# Substitutions in a minibinder against the archaeal protein GF326_13730

The starting design was a helical minibinder of 81 residues, modeled against GF326_13730, a DNA-binding protein from Archaea. All structures here, and the binding outcomes drawn from them, were computed rather than measured.

Target sequence: MASDEDLSALRKRRLEELKAQRENQGQAAEAQAQAQAEAEAQKQALMRRILTPEARQRLQNVKLVRPDFASQMELQLIQLAKSGRVSLPMSDELLKKLLKQVQSQQKKRDINIRRV

Starting design: SRVERMIALLKTLLRDAREQFGNSPKVRRFKRRLRELIHILERIKGRGGEVHPHTRMGRILIRRFEELTYIFFMFHAHDPQ

Backbone model:
């Protein structure tokens, strides 16, 4: 017994189901983008706690021109802070020493790769 | 666009260099090189042009840009003073 009203109701239900699927997919994408923004904000709040203002400014300037290097440095700084091996907040002088060490290690690797 | 992104970054580097690196001859030469490249790129943008990475001129401009970003990094890693 499939009346015209029954078929119309079935089409409306399917259309509403498709709308709900689209809204769920859009909501999931927005939720993922919101979670990524919150994670970045939490990381920057952590940077404010583990670095002096001067060190944080230097790292931001490095990020302007070497974003991948700066991201790797942020991860290493977080690990160093969690280790308890250094006093917090980390000074600009300590950051400069770490920048020099990482830059020198990259130069040495590049030279050794060419010789090999 | 690529030319607009390059100009924006170079202007940011120039502002930061004026505020943070002092005024040694090395820093003054660096700031002059920034201004010169900005001027060239502004002329290209003003003519409706673009920096094309696979042309000879585009590669030269990109190399100059990369050299200046490296020098900026080195001033922060090794202090220009």
């Amino acid at each position: 017994m499939a009346s015209d009203e029954d078929l119309s109701a079935l089409r409306k239900r399917r259309l509403e189901e498709l709308k709900a699927q689209r809204e769920n997919q859009g909501q999931a994408a927005e939720a993922q983008a919101q979670a990524q923004a919150e994670a970045e904000a939490q990381k920057q709040a952590l940077m404010r706690r583990i670095l002096t203002p001067e060190a944080r400014q230097r790292l931001q300037n490095v990020k302007l021109v070497r974003p991948d290097f700066a991201s790797q440095m942020e991860l290493q700084l977080i690990q160093l802070a969690k280790s308890g091996r250094v006093s917090l907040p980390m000074s600009d002088e300590l950051l400069k020493k770490l920048l020099k060490q990482v830059q020198s290690q990259q130069k040495k690797r590049d030279i050794n790769i060419r010789r090999v | 666009s690529r030319v607009e992104r390059m100009i924006a970054l170079l202007k940011t580097l120039l502002r930061d260099a004026r505020e943070q690196f002092g005024n040694s001859p090395k820093v003054r030469r660096f700031k002059r090189r920034l201004r010169e490249l900005i001027h060239i790129l502004e002329r290209i943008k003003g003519r409706g042009g673009e920096v094309h990475p696979h042309t000879r001129m585009g590669r030269i401009l990109i190399r100059r840009f990369e050299e200046l970003t490296y020098i900026f990094f080195m001033f922060h890693a090794h202090d220009p003073q």

The binder met a largely helical target surface with its first and third helices. From helix 1, Leu9 lay against target Leu64, Leu13 touched target Val65, and Gln20 hydrogen-bonded to target Asn61.

From helix 3, Thr69 touched target Val65, Phe72 covered target Asn61 and Val65, and Phe73 nestled among target Val62, Arg66, Phe69 and Gln103. Further along the binder, His76 hydrogen-bonded to target Arg58 and Asn61, His78 rested on target Lys100, and the loop residue Asp79 formed a salt bridge with target Lys96.

## Round 1: leucine in place of Phe72

Leucine in place of Phe72 probably left the binder holding the target far less tightly, according to the prediction. The ring had covered target Asn61 and Val65, and without it the binder could not be placed reliably. Leucine, though hydrophobic, may have lacked the necessary breadth. Phe72 stayed.

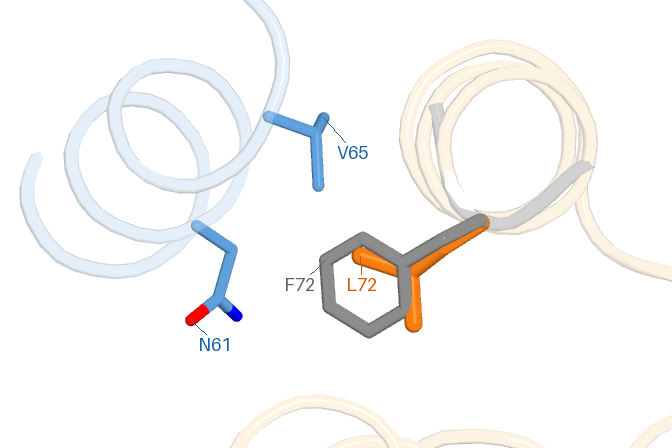
Leucine (orange) in place of Phe72 (gray), laid onto the earlier design's pose, with target Asn61 and Val65 (blue). Only one of the repeated predictions is pictured each time, with dashes for its possible hydrogen bonds; the discussion ignores those that don't recur across predictions.

## Round 2: phenylalanine in place of Leu9

The variant with phenylalanine in place of Leu9, set against the starting design, was predicted to be a much weaker binder. Leu9 had made a nonpolar contact from helix 1 to target Leu64. The variant gave no dependable pose, so crowding by the larger ring was only a possible cause. Leu9 was retained.

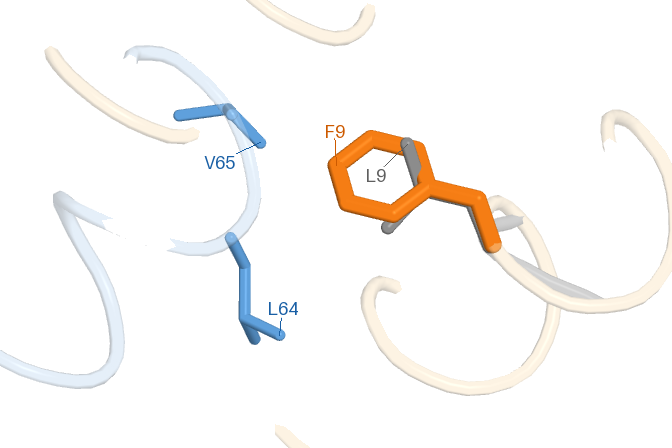
Phenylalanine in place of Leu9, overlaid on the earlier pose, with target Leu64 and Val65.

## Round 3: leucine in place of Phe73

When leucine in place of Phe73 was modeled, the complex was destabilized. The ring had occupied a patch lined by target Val62, Arg66, Phe69 and Gln103. Leucine presumably filled that space less well, although the variant's placement was uncertain. The starting design remained the best so far.

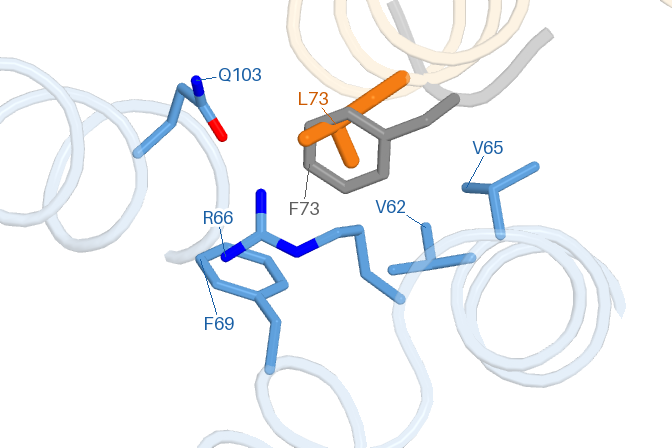
Leucine in place of Phe73, with target Val62, Val65, Arg66, Phe69 and Gln103.

## Round 4: valine in place of Phe72

Valine in place of Phe72 was expected to loosen binding greatly, and was dropped. No convincing arrangement emerged to replace the ring's contacts with target Asn61 and Val65. Together with the leucine result, this suggested that a smaller aliphatic group could not stand in for the flat aromatic face.

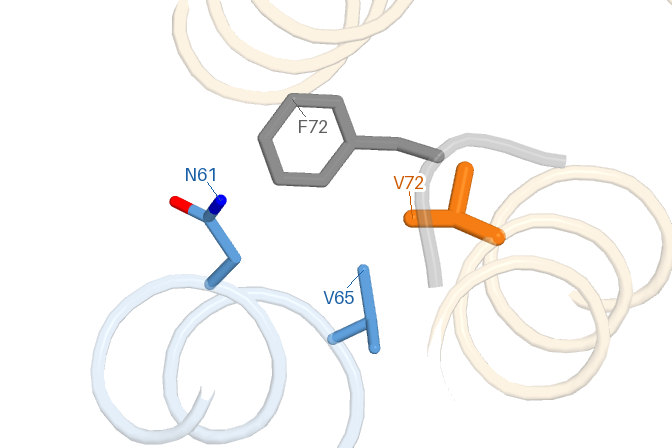
Valine in place of Phe72, with target Asn61 and Val65.

## Round 5: valine in place of His76

With valine in place of His76, the design was predicted to be a far stronger binder than the start. This helix 3 position lost its side-chain hydrogen bonds to target Arg58 and Asn61, but still lay against both and kept its backbone hydrogen bond to Arg58. Elsewhere, binder Leu13 gained contact with target Leu64, binder Gln20 with target Gln57, and binder Phe73 with target Val65.

The compact valine may have let both helices settle closer. Hydrogen bonds at an interface replace bonds to water, so giving them up can cost little. This variant became the best design so far and the basis for the next substitution.

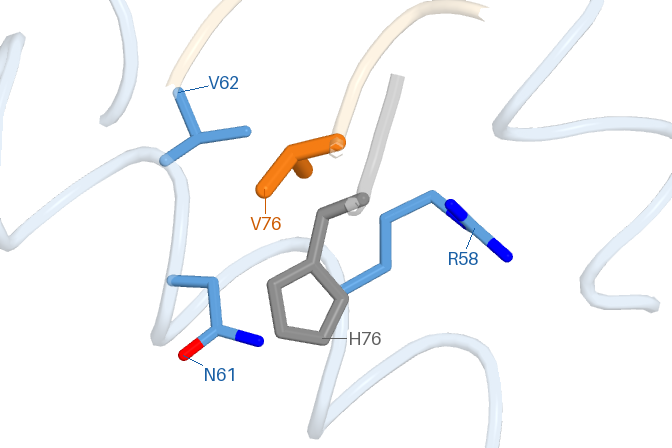
Valine in place of His76, with target Arg58, Asn61 and Val62.

## Round 6: aspartate in place of Phe73

Modeling aspartate in place of Phe73 severely destabilized the complex. The ring had been touching target Val62, Val65, Arg66, Phe69 and Gln103, whereas the variant had no trustworthy pose. Even with Arg66 nearby, a short, charged side chain seemed ill suited to this largely nonpolar patch. Phe73 was kept.

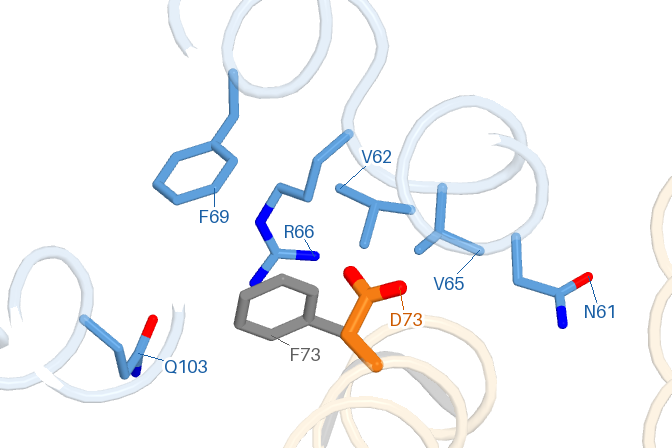
Aspartate in place of Phe73, overlaid on the earlier pose, with target Asn61, Val62, Val65, Arg66, Phe69 and Gln103.

## Round 7: phenylalanine in place of Thr69

Phenylalanine in place of binder Thr69 left predicted binding far looser. The small threonine had sat on helix 3 against target Val65. A bulky ring may not have fitted there, but the variant's position was too uncertain to confirm a clash. The substitution was set aside.

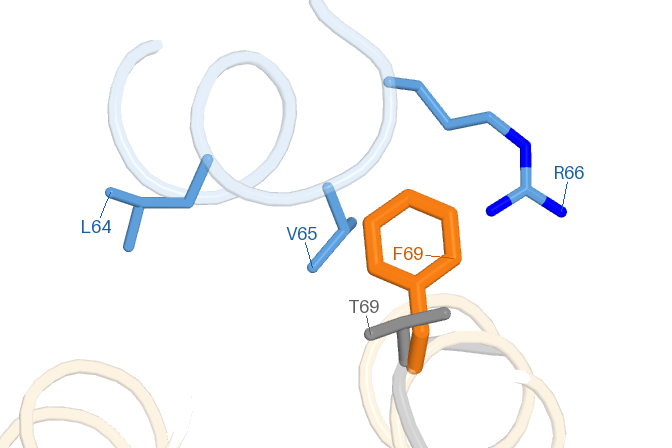
Phenylalanine in place of Thr69, overlaid on the earlier pose, with target Leu64, Val65 and Arg66.

## Round 8: valine in place of Thr69

The variant with valine in place of Thr69 was computed to be a much weaker binder than the best design so far. No reliable pose showed whether the contact with target Val65 survived. Valine is about the size of threonine, so bulk alone could not account for both results here. Threonine's hydroxyl may have mattered, though the contacts did not show how. Thr69 stayed.

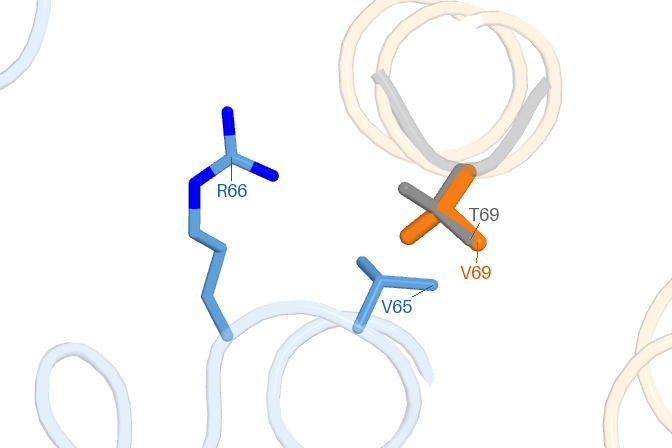
Valine in place of Thr69, overlaid on the earlier pose, with target Val65 and Arg66.

## Round 9: phenylalanine in place of Arg29

When phenylalanine in place of Arg29 was modeled, the complex became less stable. Neither residue at this helix 2 position touched the target consistently, so the contacts left the loss unexplained. Arginine was retained.

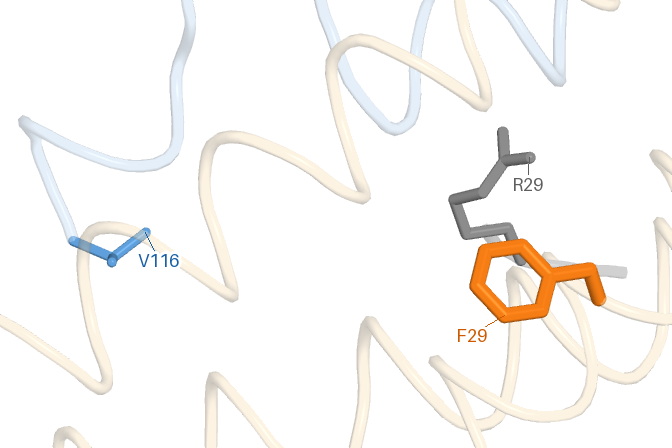
Phenylalanine in place of Arg29, with target Val116.

## Round 10: alanine in place of Ile71

Alanine in place of Ile71 was predicted to leave binding about as tight as before. Although on helix 3, neither side chain made lasting contact with the target, which may explain the tolerance. Binder Asp79 gained packing against target Lys96 without evident benefit, and the substitution was not carried forward.

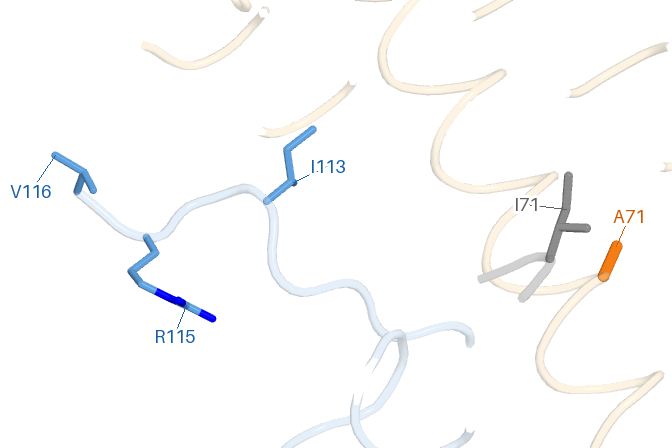
Alanine in place of Ile71, with target Ile113, Arg115 and Val116.

## Round 11: valine in place of Phe30

Set against the best design so far, the variant with valine in place of Phe30 was a far weaker binder in the prediction. This helix 2 position had no persistent target contact in either form. The loss came despite new contacts from binder Met74 to target Gln103 and from binder Val76 to target Val62. Phe30, which was kept, may have supported the binder's own fold.

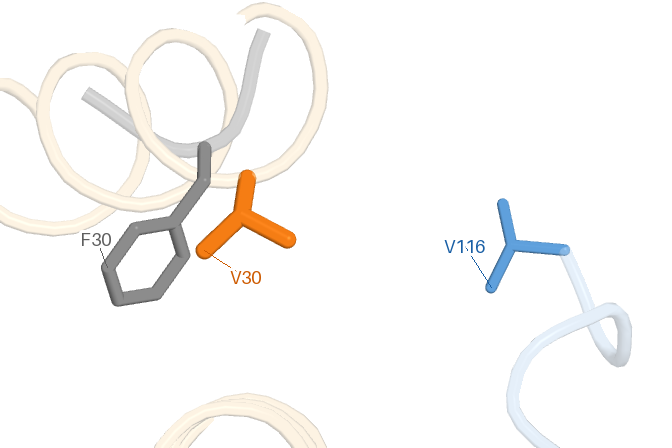
Valine in place of Phe30, with target Val116.

## Round 12: tyrosine in place of Phe73

With tyrosine in place of Phe73, the modeled complex was destabilized. Tyrosine preserved the contacts with target Val62, Val65, Arg66, Phe69 and Gln103, and added a hydrogen bond to Gln103. That bond perhaps failed to repay the cost of partly burying a hydroxyl. Phenylalanine stayed, apparently offering a mix of size and nonpolar character that leucine, aspartate and tyrosine each lacked.

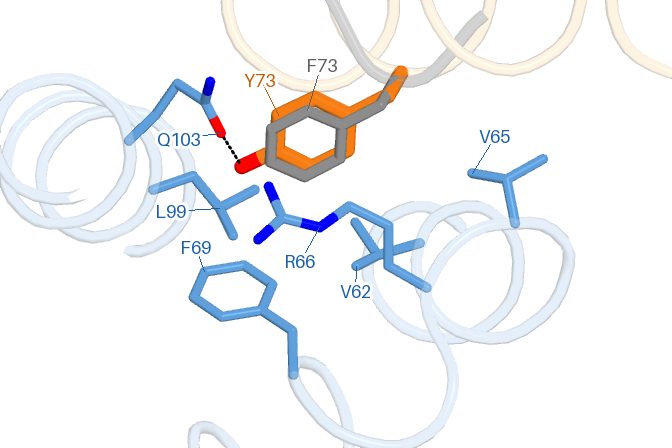
Tyrosine in place of Phe73, with target Val62, Val65, Arg66, Phe69, Leu99 and Gln103.

## Round 13: tryptophan in place of Phe30

Tryptophan in place of Phe30 was expected to make binding less tight, and was not adopted. Like phenylalanine, it had no sustained contact with the target. Binder Tyr70 reached target Arg114, while binder Gln20 lost its contact with target Gln57. With both smaller and larger residues faring worse, phenylalanine plausibly suited the packing within the binder.

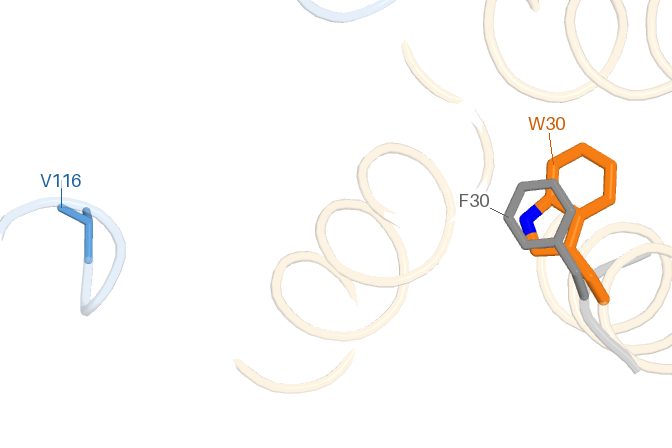
Tryptophan in place of Phe30, with target Val116.

## Round 14: histidine in place of Asp16

The variant with histidine in place of Asp16 was predicted to be a weaker binder than the best design so far. Aspartate, on helix 1, had only grazed target Asn61 and Leu64. Histidine hydrogen-bonded to the former and leaned on the latter, while binder Tyr70 gained contact with target Arg114. These additions did not explain the decline, and Asp16 remained.

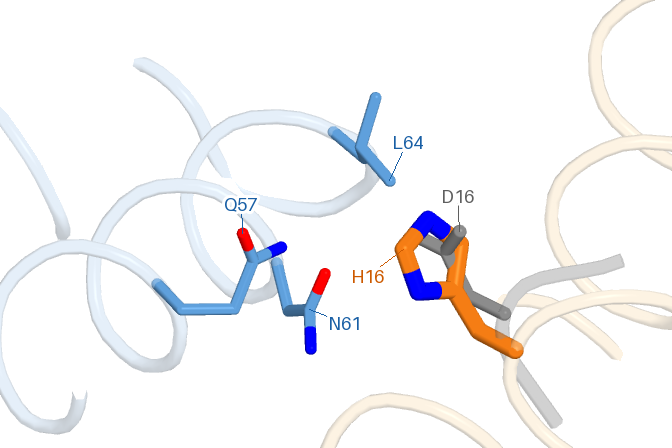
Histidine in place of Asp16, with target Gln57, Asn61 and Leu64.

## Round 15: isoleucine in place of Phe75

When isoleucine in place of Phe75 was modeled, the stability of the complex was essentially unaffected. Phenylalanine had made no regular target contact from this helix 3 position, and isoleucine merely brushed target Arg58. The ring appeared to contribute little, but with nothing gained it was left in place.

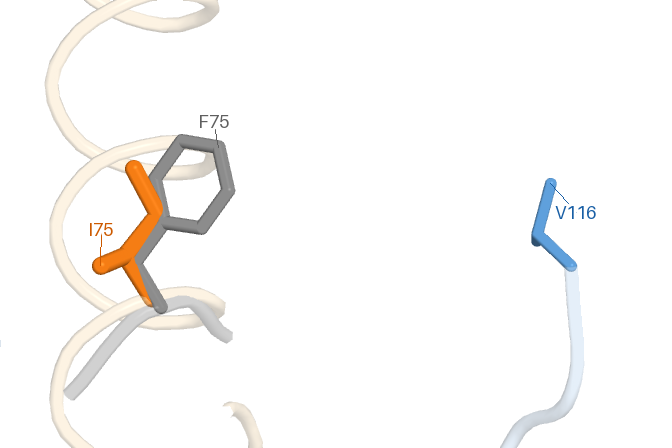
Isoleucine in place of Phe75, with target Val116.

## Round 16: valine in place of Ala77

Valine in place of Ala77 was predicted to leave the binder holding the target more tightly. Near the end of helix 3, alanine had scarcely reached target Lys96, Leu99 and Lys100, whereas valine rested against Leu99 and Lys100. Its extra methyl groups likely closed a gap beside the leucine and the lysine's hydrocarbon stem. The substitution was kept.

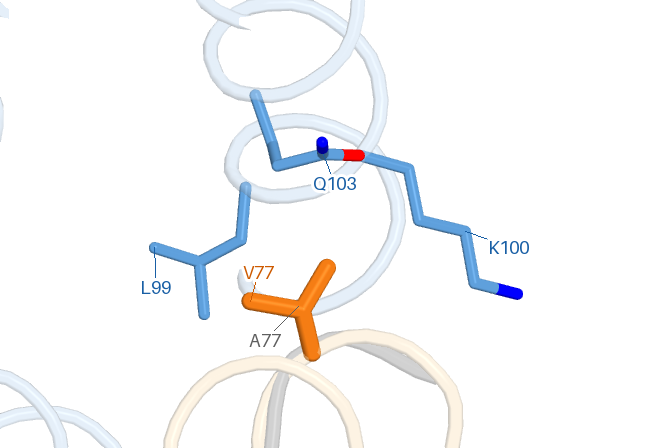
Valine in place of Ala77, with target Leu99, Lys100 and Gln103.

## The resulting design

The best design overall carried valine in place of both His76 and Ala77. It was predicted to bind far more strongly than the start, and its interface was modeled with confidence.

Final sequence: SRVERMIALLKTLLRDAREQFGNSPKVRRFKRRLRELIHILERIKGRGGEVHPHTRMGRILIRRFEELTYIFFMFVVHDPQ

In this model, binder Thr12 also touched target Leu64. Target Gln103 lay against binder Met74 and hydrogen-bonded to binder His78, while binder Asp79 formed salt bridges with target Arg58 and Lys96.

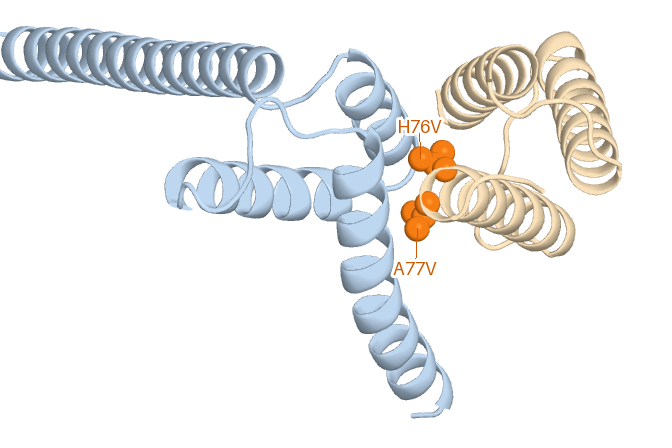
The whole final complex, with the target pale blue, the binder pale orange, and the substituted Val76 and Val77 side chains as orange spheres.

## What this target wants from a binder

The predictions favored nonpolar cover over target Val62, Leu64 and Val65, supplied by binder Leu9, Leu13, Phe72 and Phe73, with threonine at position 69. They also favored compact, hydrophobic valines at position 76, against target Arg58 and Asn61, and position 77, against target Leu99 and Lys100. Binder Gln20, His78 and Asp79 provided polar links, although their importance was not tested.

The changes to avoid, by the same predictions, were smaller aliphatic residues at binder positions 72 and 73, an acid or hydroxyl at 73, phenylalanine at 9 or 29, phenylalanine or valine at 69, and histidine at 16. Binder Phe30 was best left alone despite lying outside the interface, while positions 71 and 75 tolerated the replacements tried. Overall, the models appeared to reward closely fitting side chains more than extra hydrogen bonds.